Mutating a minibinder against a bacterial (2Fe-2S)-binding protein

The target, a bacterial (2Fe-2S)-binding protein: MPTVKLLPQNIEVQLPSGSSLTELEFELHGQESIPFGCRAGACGACVIEVLEGRDQLGKRSTGESAFLDTLGYAGDAFRLACQCRVNGAVAIRVAAPHT

The starting minibinder, 89 residues long: PSPFREHIARVFRESGGNAVMAVREFLKIARKSPKVARKLEEYAEAVAEERPEALREARALFRRDLERVPMSPEIRRHWERALRVLEAN

Here is the predicted structure of the unmutated complex.
Amino acid sequence: MPTVKLLPQNIEVQLPSGSSLTELEFELHGQESIPFGCRAGACGACVIEVLEGRDQLGKRSTGESAFLDTLGYAGDAFRLACQCRVNGAVAIRVAAPHT
Amino acid sequence: PSPFREHIARVFRESGGNAVMAVREFLKIARKSPKVARKLEEYAEAVAEERPEALREARALFRRDLERVPMSPEIRRHWERALRVLEAN
């Protein structure tokens, strides 16, 4: 069962394989985790940095990459959490605000 | 259309997500980032094309920013162009 580690808090949550990362808020009973907004991939509220297990979250489309680049998150480490499904162990944190 | 425009249109078309929430959250980022603000017109085009049910509330959100958020004339033009798109539909 995939483990999602949330940093820096060192919170670990187990989710069934294929689960959306939006399910973290139900497993954490509303504890602060990832700030979700539209859940559609259109707003940028849920940007995360993937520290380990990037290949376990499903593919990042070219559209998602372009959107993240527009938001100031270049490179392969960033995802829209609402667009991720977990398939193995990952370590993630909420992305720092960019300047 | 740019990759940005195509992404927003696609996710609005394919998802049942809340378009008004998306506009509200995107505007929060745009107020802090000129790079994001430059994309407001394309964002508005995607909303008008794919989620016309959100147009009334989207117009209100853009108008509120124009009334309440201090902006340089250059930055303000991005809100104004986007609002014209939303009003034209």
């Amino acid at each position: 069962m995939p483990t999602v580690k949330l940093l820096p808090q060192n919170i670990e949550v187990q989710l069934p394989s294929g689960s959306s990362l939006t399910e973290l808020e139900f497993e954490l009973h509303g504890q602060e985790s990832i700030p979700f907004g539209c859940r559609a991939g259109a707003c940028g509220a849920c940007v995360i940095e993937v520290l380990e297990g990037r290949d376990q979250l499903g593919k990042r489309s070219t559209g998602e990459s372009a959107f993240l680049d527009t938001l100031g998150y270049a490179g392969d480490a960033f995802r829209l959490a609402c667009q991720c499904r977990v398939n193995g162990a990952v370590a993630i944190r909420v992305a720092a605000p960019h300047t | 259309p740019s990759p940005f425009r195509e992404h927003i249109a696609r996710v609005f078309r394919e998802s049942g997500g809340n378009a008004v929430m998306a506009v509200r959250e995107f505007l929060k980022i745009a107020r802090k980032s000129p790079k994001v603000a430059r994309k407001l017109e394309e964002y508005a085009e995607a909303v008008a094309e794919e989620r016309p049910e959100a147009l009334r509330e989207a117009r209100a959100l853009f108008r509120r920013d124009l009334e309440r958020v201090p902006m340089s004339p250059e930055i303000r033009r991005h809100w104004e162009r986007a609002l014209r798109v939303l009003e034209a539909n």

The target site consists mainly of a loop rich in glycine, alanine and cysteine, from Gly37 to Ala45, and a helix bearing Phe67, Asp69, Thr70 and Leu71. The binder meets it with its first three helices and a connecting loop. All structures and outcomes here are computed, and none has been tested by experiment. Each round mutates the working design, the best binder so far, and is judged against it.

Round 1 puts lysine in place of Phe26, which rests against target Phe67. The mutation is expected to weaken binding greatly. Lysine touches target Cys43 instead, and binder Ile29 loses target Leu71, suggesting that a charge disrupts this hydrophobic cluster.

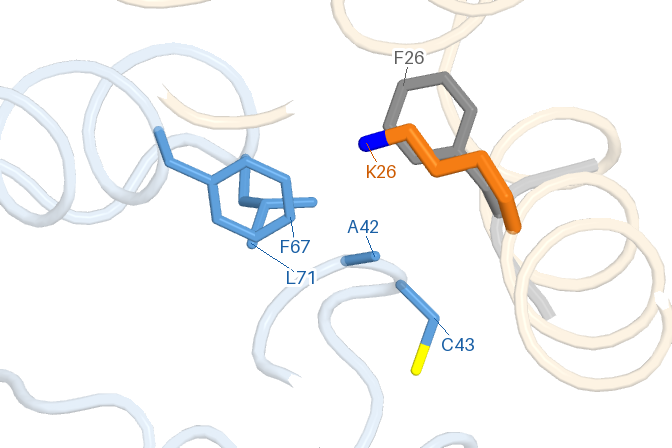
Lysine (orange) in place of Phe26 (gray), with target Ala42, Cys43, Phe67 and Leu71 (blue). These views use one predicted model apiece and draw its polar contacts as dashes; some don't hold up in repeat predictions, and the text doesn't count them.

Round 2 puts glutamine in place of Ala22, which touches target Cys38 and Ala42, and asparagine in place of Lys35, which touches target Thr70 and makes a salt bridge and hydrogen bond to target Asp69. On this prediction, the pair would make binding much weaker. No reliable bound arrangement emerges, so contacts cannot apportion the blame.

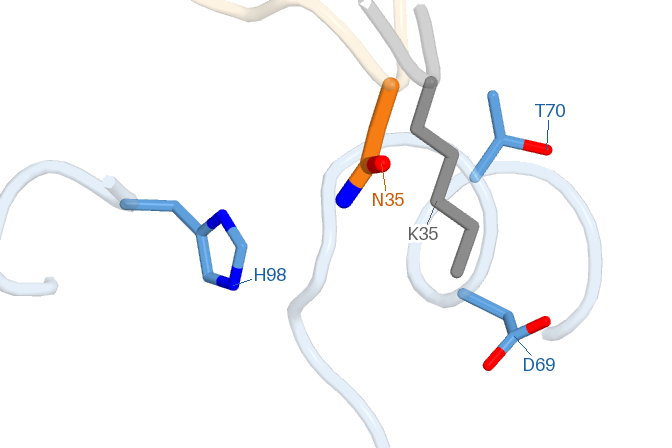
Asparagine in place of Lys35, with target Asp69, Thr70 and His98.

Round 3 puts glutamate in place of Ala22, against target Cys38 and Ala42. Carrying it, the design is probably a far weaker binder, by prediction. Its placement is again uncertain, but a larger side chain may not fit beside the target loop.

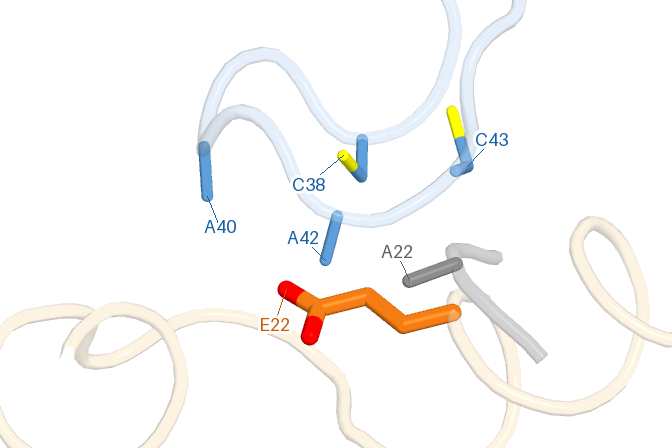
Glutamate in place of Ala22, with target Cys38, Ala40, Ala42 and Cys43.

Round 4 puts valine in place of Pro3, which grazes target Ala66 from the binder's first helix. There is reason to expect that this makes binding stronger, and valine enters the working design. It lies against target Thr62 and Ala66, while binder Glu25 gains target Ala45. The branched side chain probably covers this end of the target helix better.

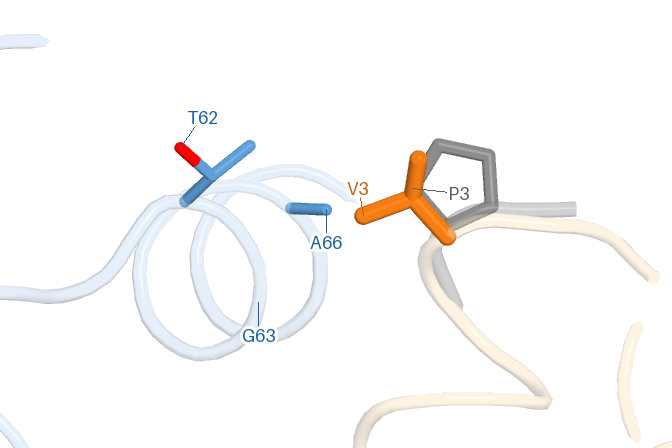
Valine in place of Pro3, with target Thr62, Gly63 and Ala66.

Round 5 puts phenylalanine in place of Ala22, beside target Cys38 and Ala42. As a result, predicted affinity decreases sharply. The ring reaches target Cys38 and Ala40, but binder Phe12 and Ser15 lose their hold on that loop, as though the bulk wedges the surfaces apart.

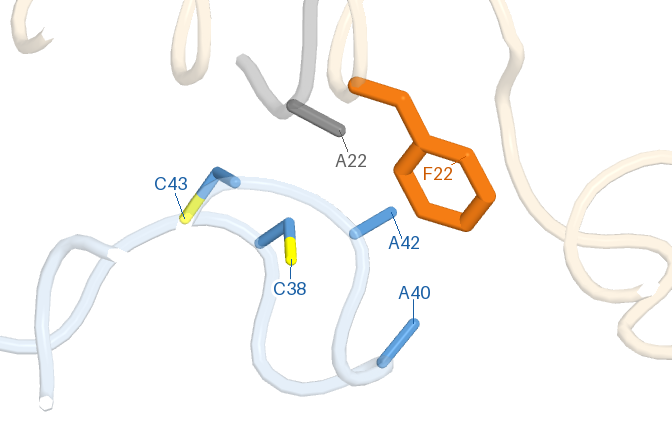
Phenylalanine in place of Ala22, with target Cys38, Ala40, Ala42 and Cys43.

Round 6 puts arginine in place of Lys32, which brushes target His98. Modeled binding stays about where it was, and lysine remains. Arginine finds no lasting partner, as suits a position at the rim.

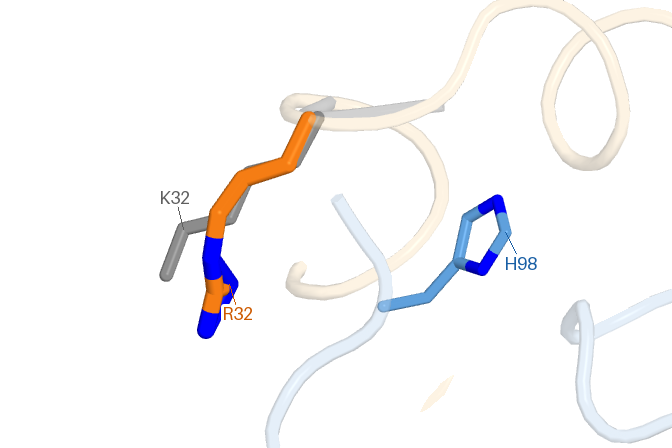
Arginine in place of Lys32, with target His98.

Round 7 puts threonine in place of Glu25, which meets target Cys43 and Ala45 from the binder's second helix. This is expected to leave binding roughly as is, and is not kept. Threonine retains target Cys43, which may suffice, although binder Asn18 and Met21 lose contact with target Cys38.

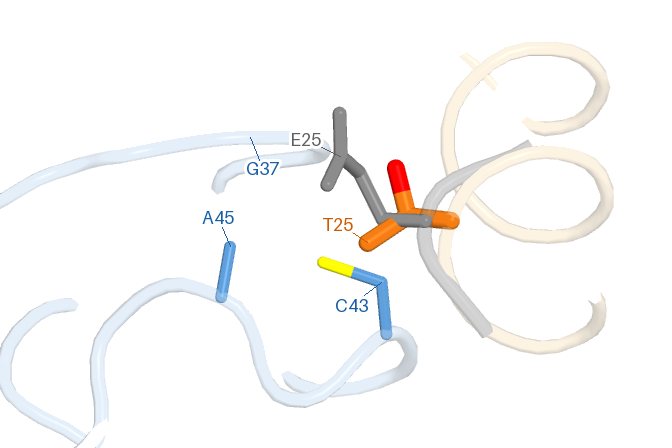
Threonine in place of Glu25, with target Gly37, Cys43 and Ala45.

Round 8 puts aspartate in place of Phe12, which touches target Ala42. On this prediction, binding would be much weaker. Aspartate makes no stable contact, binder Val11 loses target Ala42, and even the salt bridge to target Asp69 disappears. Such scattered losses suggest that the ring helps hold the binder's helices in position.

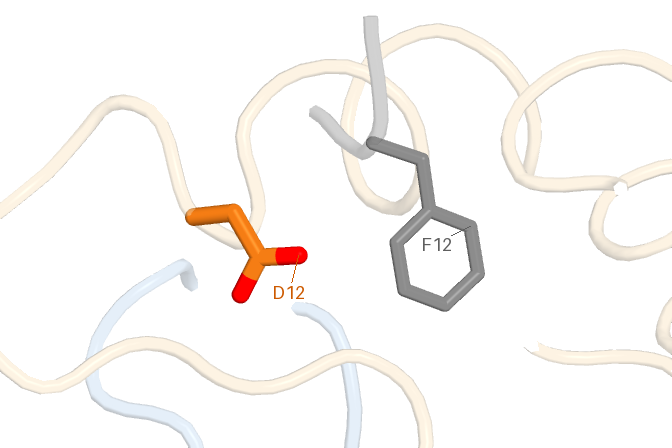
Aspartate in place of Phe12, with the old binder overlaid on the new pose and no target residue near enough to draw.

Round 9 puts isoleucine in place of Val11, which touches target Ala40 and Ala42, and leucine in place of Ala22, beside target Cys38 and Ala42. Carrying both, the binder is predicted to be weaker than the working design. Isoleucine adds target Gly41 and leucine keeps only target Cys38, while binder Phe12 and Ser15 leave the loop. This resembles the apparent crowding of round 5, though neither mutation is tested alone.

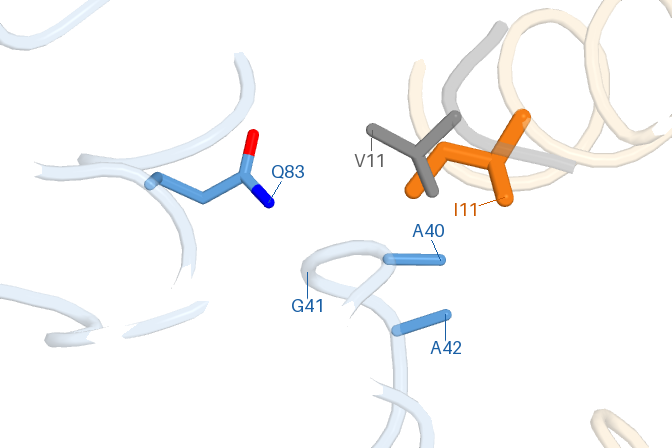
Isoleucine in place of Val11, with target Ala40, Gly41 and Ala42.

Round 10 puts valine in place of Ile29, which touches target Gly44 and Leu71, and histidine in place of Lys39, which touches target Thr70. There is reason to expect weaker binding. Histidine keeps its partner, but valine trades both of its own for target His98. Shorter reach at position 29 is a plausible cause, although histidine may contribute.

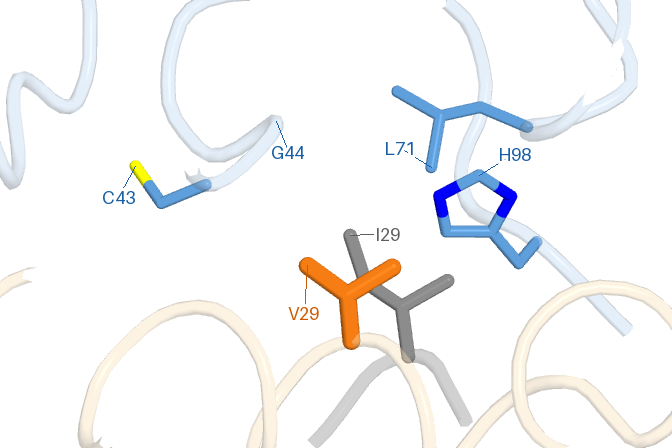
Valine in place of Ile29, with target Gly44, Leu71 and His98.

Round 11 puts isoleucine in place of Gly17, a binder loop residue that skims target Cys38 and Ala40. As a result, computed affinity increases, and the mutation is kept. Isoleucine settles against both residues, and binder Phe26 gains target Cys43. Filling this space with a nonpolar group apparently outweighs contacts lost by binder His7, Phe12 and Ser15. Those same losses occur in rounds 5 and 9, so they cannot alone explain those outcomes.

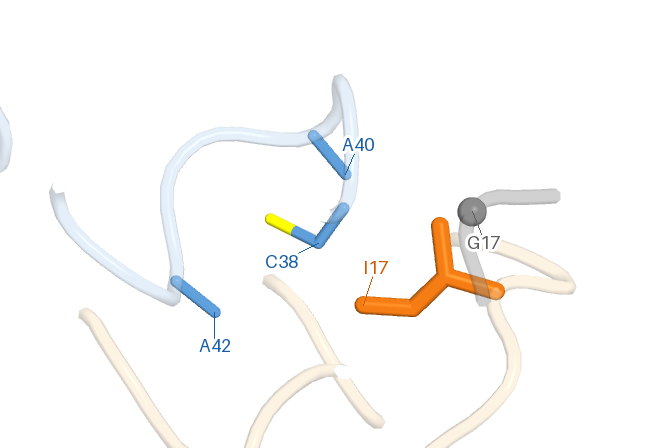
Isoleucine in place of Gly17, with target Cys38, Ala40 and Ala42.

Round 12 puts threonine in place of His7, which hydrogen bonds to the backbone of target Gly41 and touches target Gly63 and Phe67. Predicted binding goes down steeply. Only the Gly63 contact survives, probably because threonine is too short to bridge the target's loop and helix.

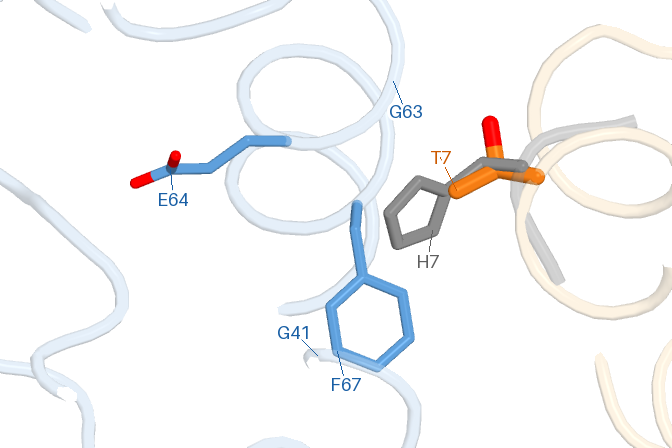
Threonine in place of His7, with target Gly41, Gly63 and Phe67.

Round 13 puts arginine in place of Phe4, which lies against target Phe67 and Thr70. This is expected to weaken binding greatly. Arginine keeps both partners and hydrogen bonds to Thr70, but binder Ile8 and Met21 lose contacts with the target loop. The new bond seems a poor exchange for a well-fitted aromatic ring.

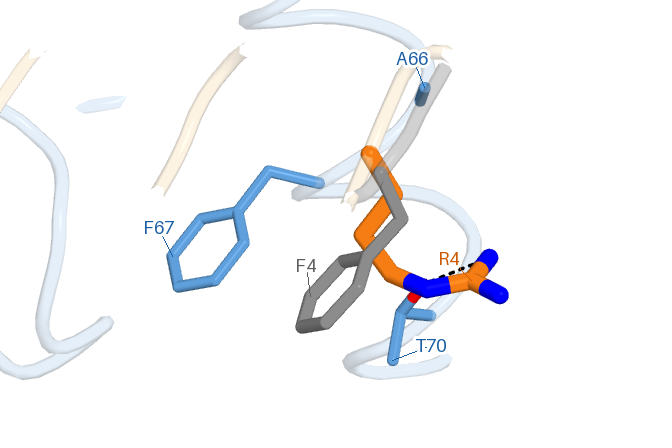
Arginine in place of Phe4, with target Ala66, Phe67 and Thr70.

Round 14 puts methionine in place of Val3, which at this stage touches target Ala66. On this prediction, binding would be little different, so valine stays. Methionine reaches target Thr62 as well, and binder His7 gains a hydrogen bond to the backbone of target Gly63. Valine may already supply most of what this position offers.

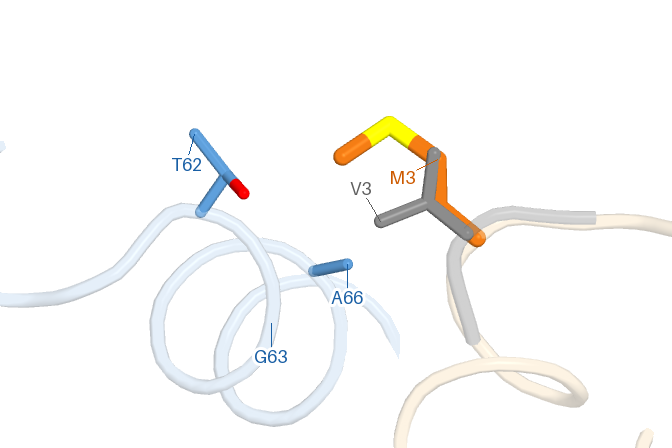
Methionine in place of Val3, with target Thr62, Gly63 and Ala66.

Round 15 puts methionine in place of Glu25, which touches target Cys43. Carrying it, the binder is probably weaker, as modeled. Methionine keeps that contact while binder Phe26 loses its own with Cys43. Since threonine is tolerated, the position may prefer a polar side chain.

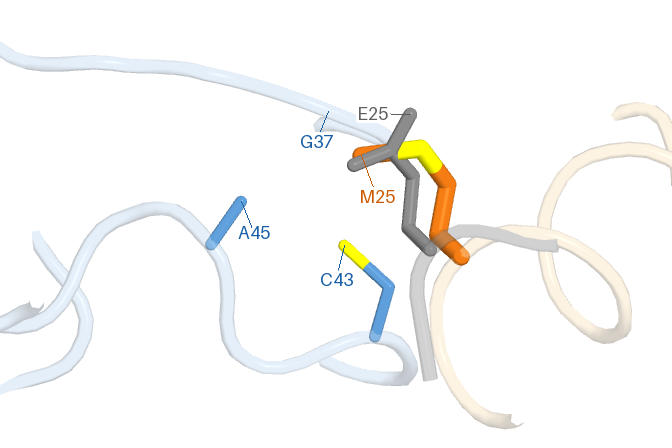
Methionine in place of Glu25, with target Gly37, Cys43 and Ala45.

Round 16 puts threonine in place of Val36, which touches target Leu71, and tyrosine in place of Trp79, which has no lasting target contact. There is reason to expect stronger binding, and both join the working design. Thr36 hydrogen bonds to the backbone of target Thr70, while Tyr79 stays off the interface. Binder Phe26 gains target Leu71, and binder Lys35 leans from target Thr70 onto Asp69. A hydroxyl on a valine-sized side chain plausibly helps, but the two mutations' effects cannot be separated.

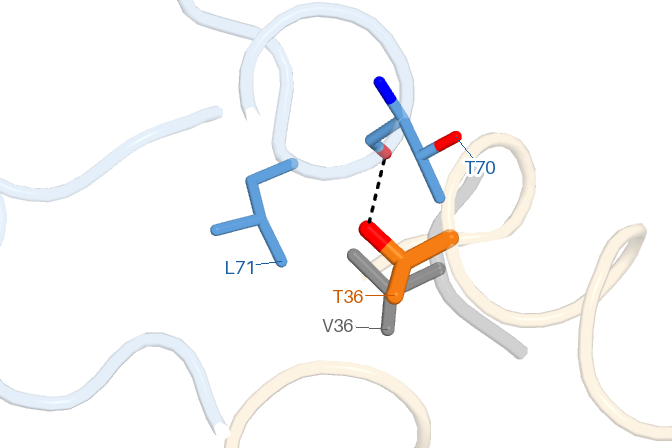
Threonine in place of Val36, with target Thr70 and Leu71.

Round 17 again puts arginine in place of Lys32, now in faint contact with target Thr99. Predicted affinity roughly holds, and lysine stays. Arginine forms no steady contact, suggesting that the target's tail offers little here.

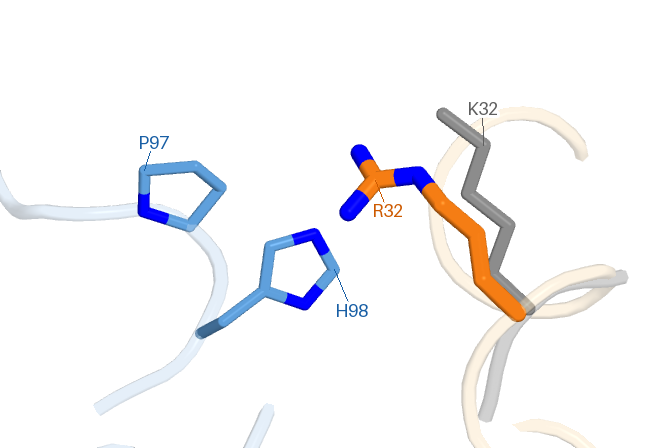
Arginine in place of Lys32, with target Pro97 and His98.

Round 18 again puts threonine in place of Glu25, beside target Cys43. Computed binding essentially stays put, and glutamate remains. Threonine touches target Cys43 and Ala45, so the negative charge appears dispensable.

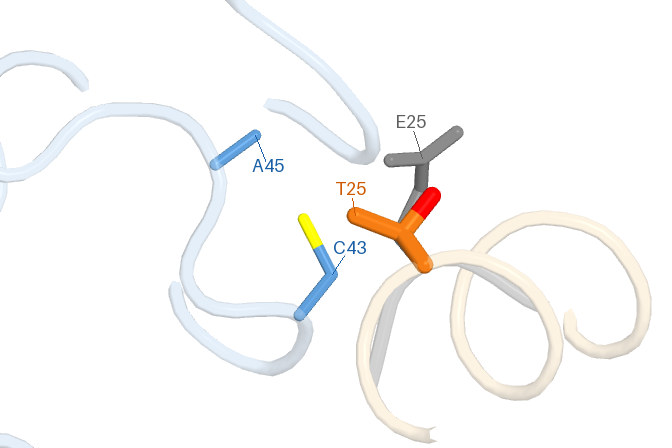
Threonine in place of Glu25, with target Cys43 and Ala45.

Round 19 puts tryptophan in place of Phe4, against target Phe67 and Thr70, and tyrosine in place of Met21, against target Gly37 and Cys38. The pair is expected to weaken binding greatly. Both keep their partners and tryptophan adds target Ala66, but binder Phe26 loses target Leu71 and binder Lys35 sits less closely against target Asp69. Either bulky ring might shift the binder.

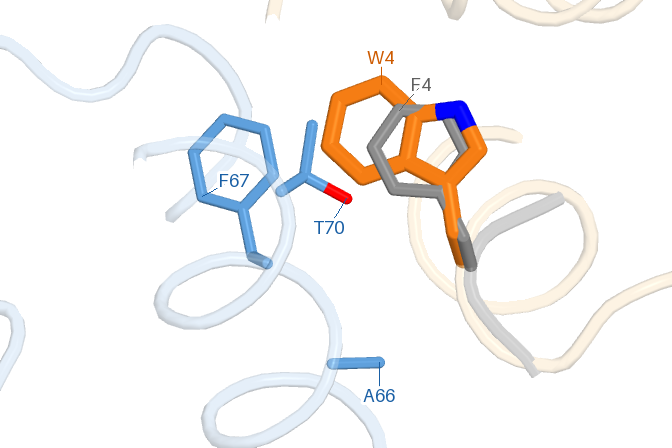
Tryptophan in place of Phe4, with target Ala66, Phe67 and Thr70.

The best design is that of round 16, carrying Val3, Ile17, Thr36 and Tyr79. It has a confidently modeled interface and is predicted to bind far better than the start.

Its sequence: PSVFREHIARVFRESGINAVMAVREFLKIARKSPKTARKLEEYAEAVAEERPEALREARALFRRDLERVPMSPEIRRHYERALRVLEAN

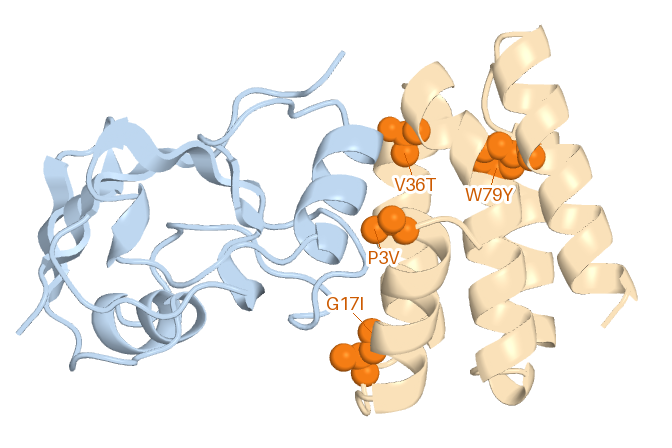
The final complex, with the target pale blue, the binder pale orange and the changed side chains as orange spheres.

The predictions favor a binder that covers the target's helix and loop with closely fitted nonpolar side chains. Binder Phe4, Ile8, Phe26 and Ile29 gather around target Phe67 and Leu71, with valine or methionine at position 3 extending the cover. Binder Val11, Ile17 and Met21 lie along the target loop, with Phe12 probably supporting the fold. The favored polar groups chiefly meet backbone: binder His7, Tyr43 and Thr36 bond to target Gly41, Ala42 and Thr70 respectively, and binder Lys35 engages both the backbone and the charge of target Asp69.

Binder position 25 accepts glutamate or threonine but fares worse with methionine, and position 32 accepts lysine or arginine. The predictions disfavor charge in place of the phenylalanines at 4, 12 and 26, a shorter side chain at 7, and every enlargement of Ala22 tried. Paired mutations also caution against shortening Ile29 or adding bulk at 4 and 21.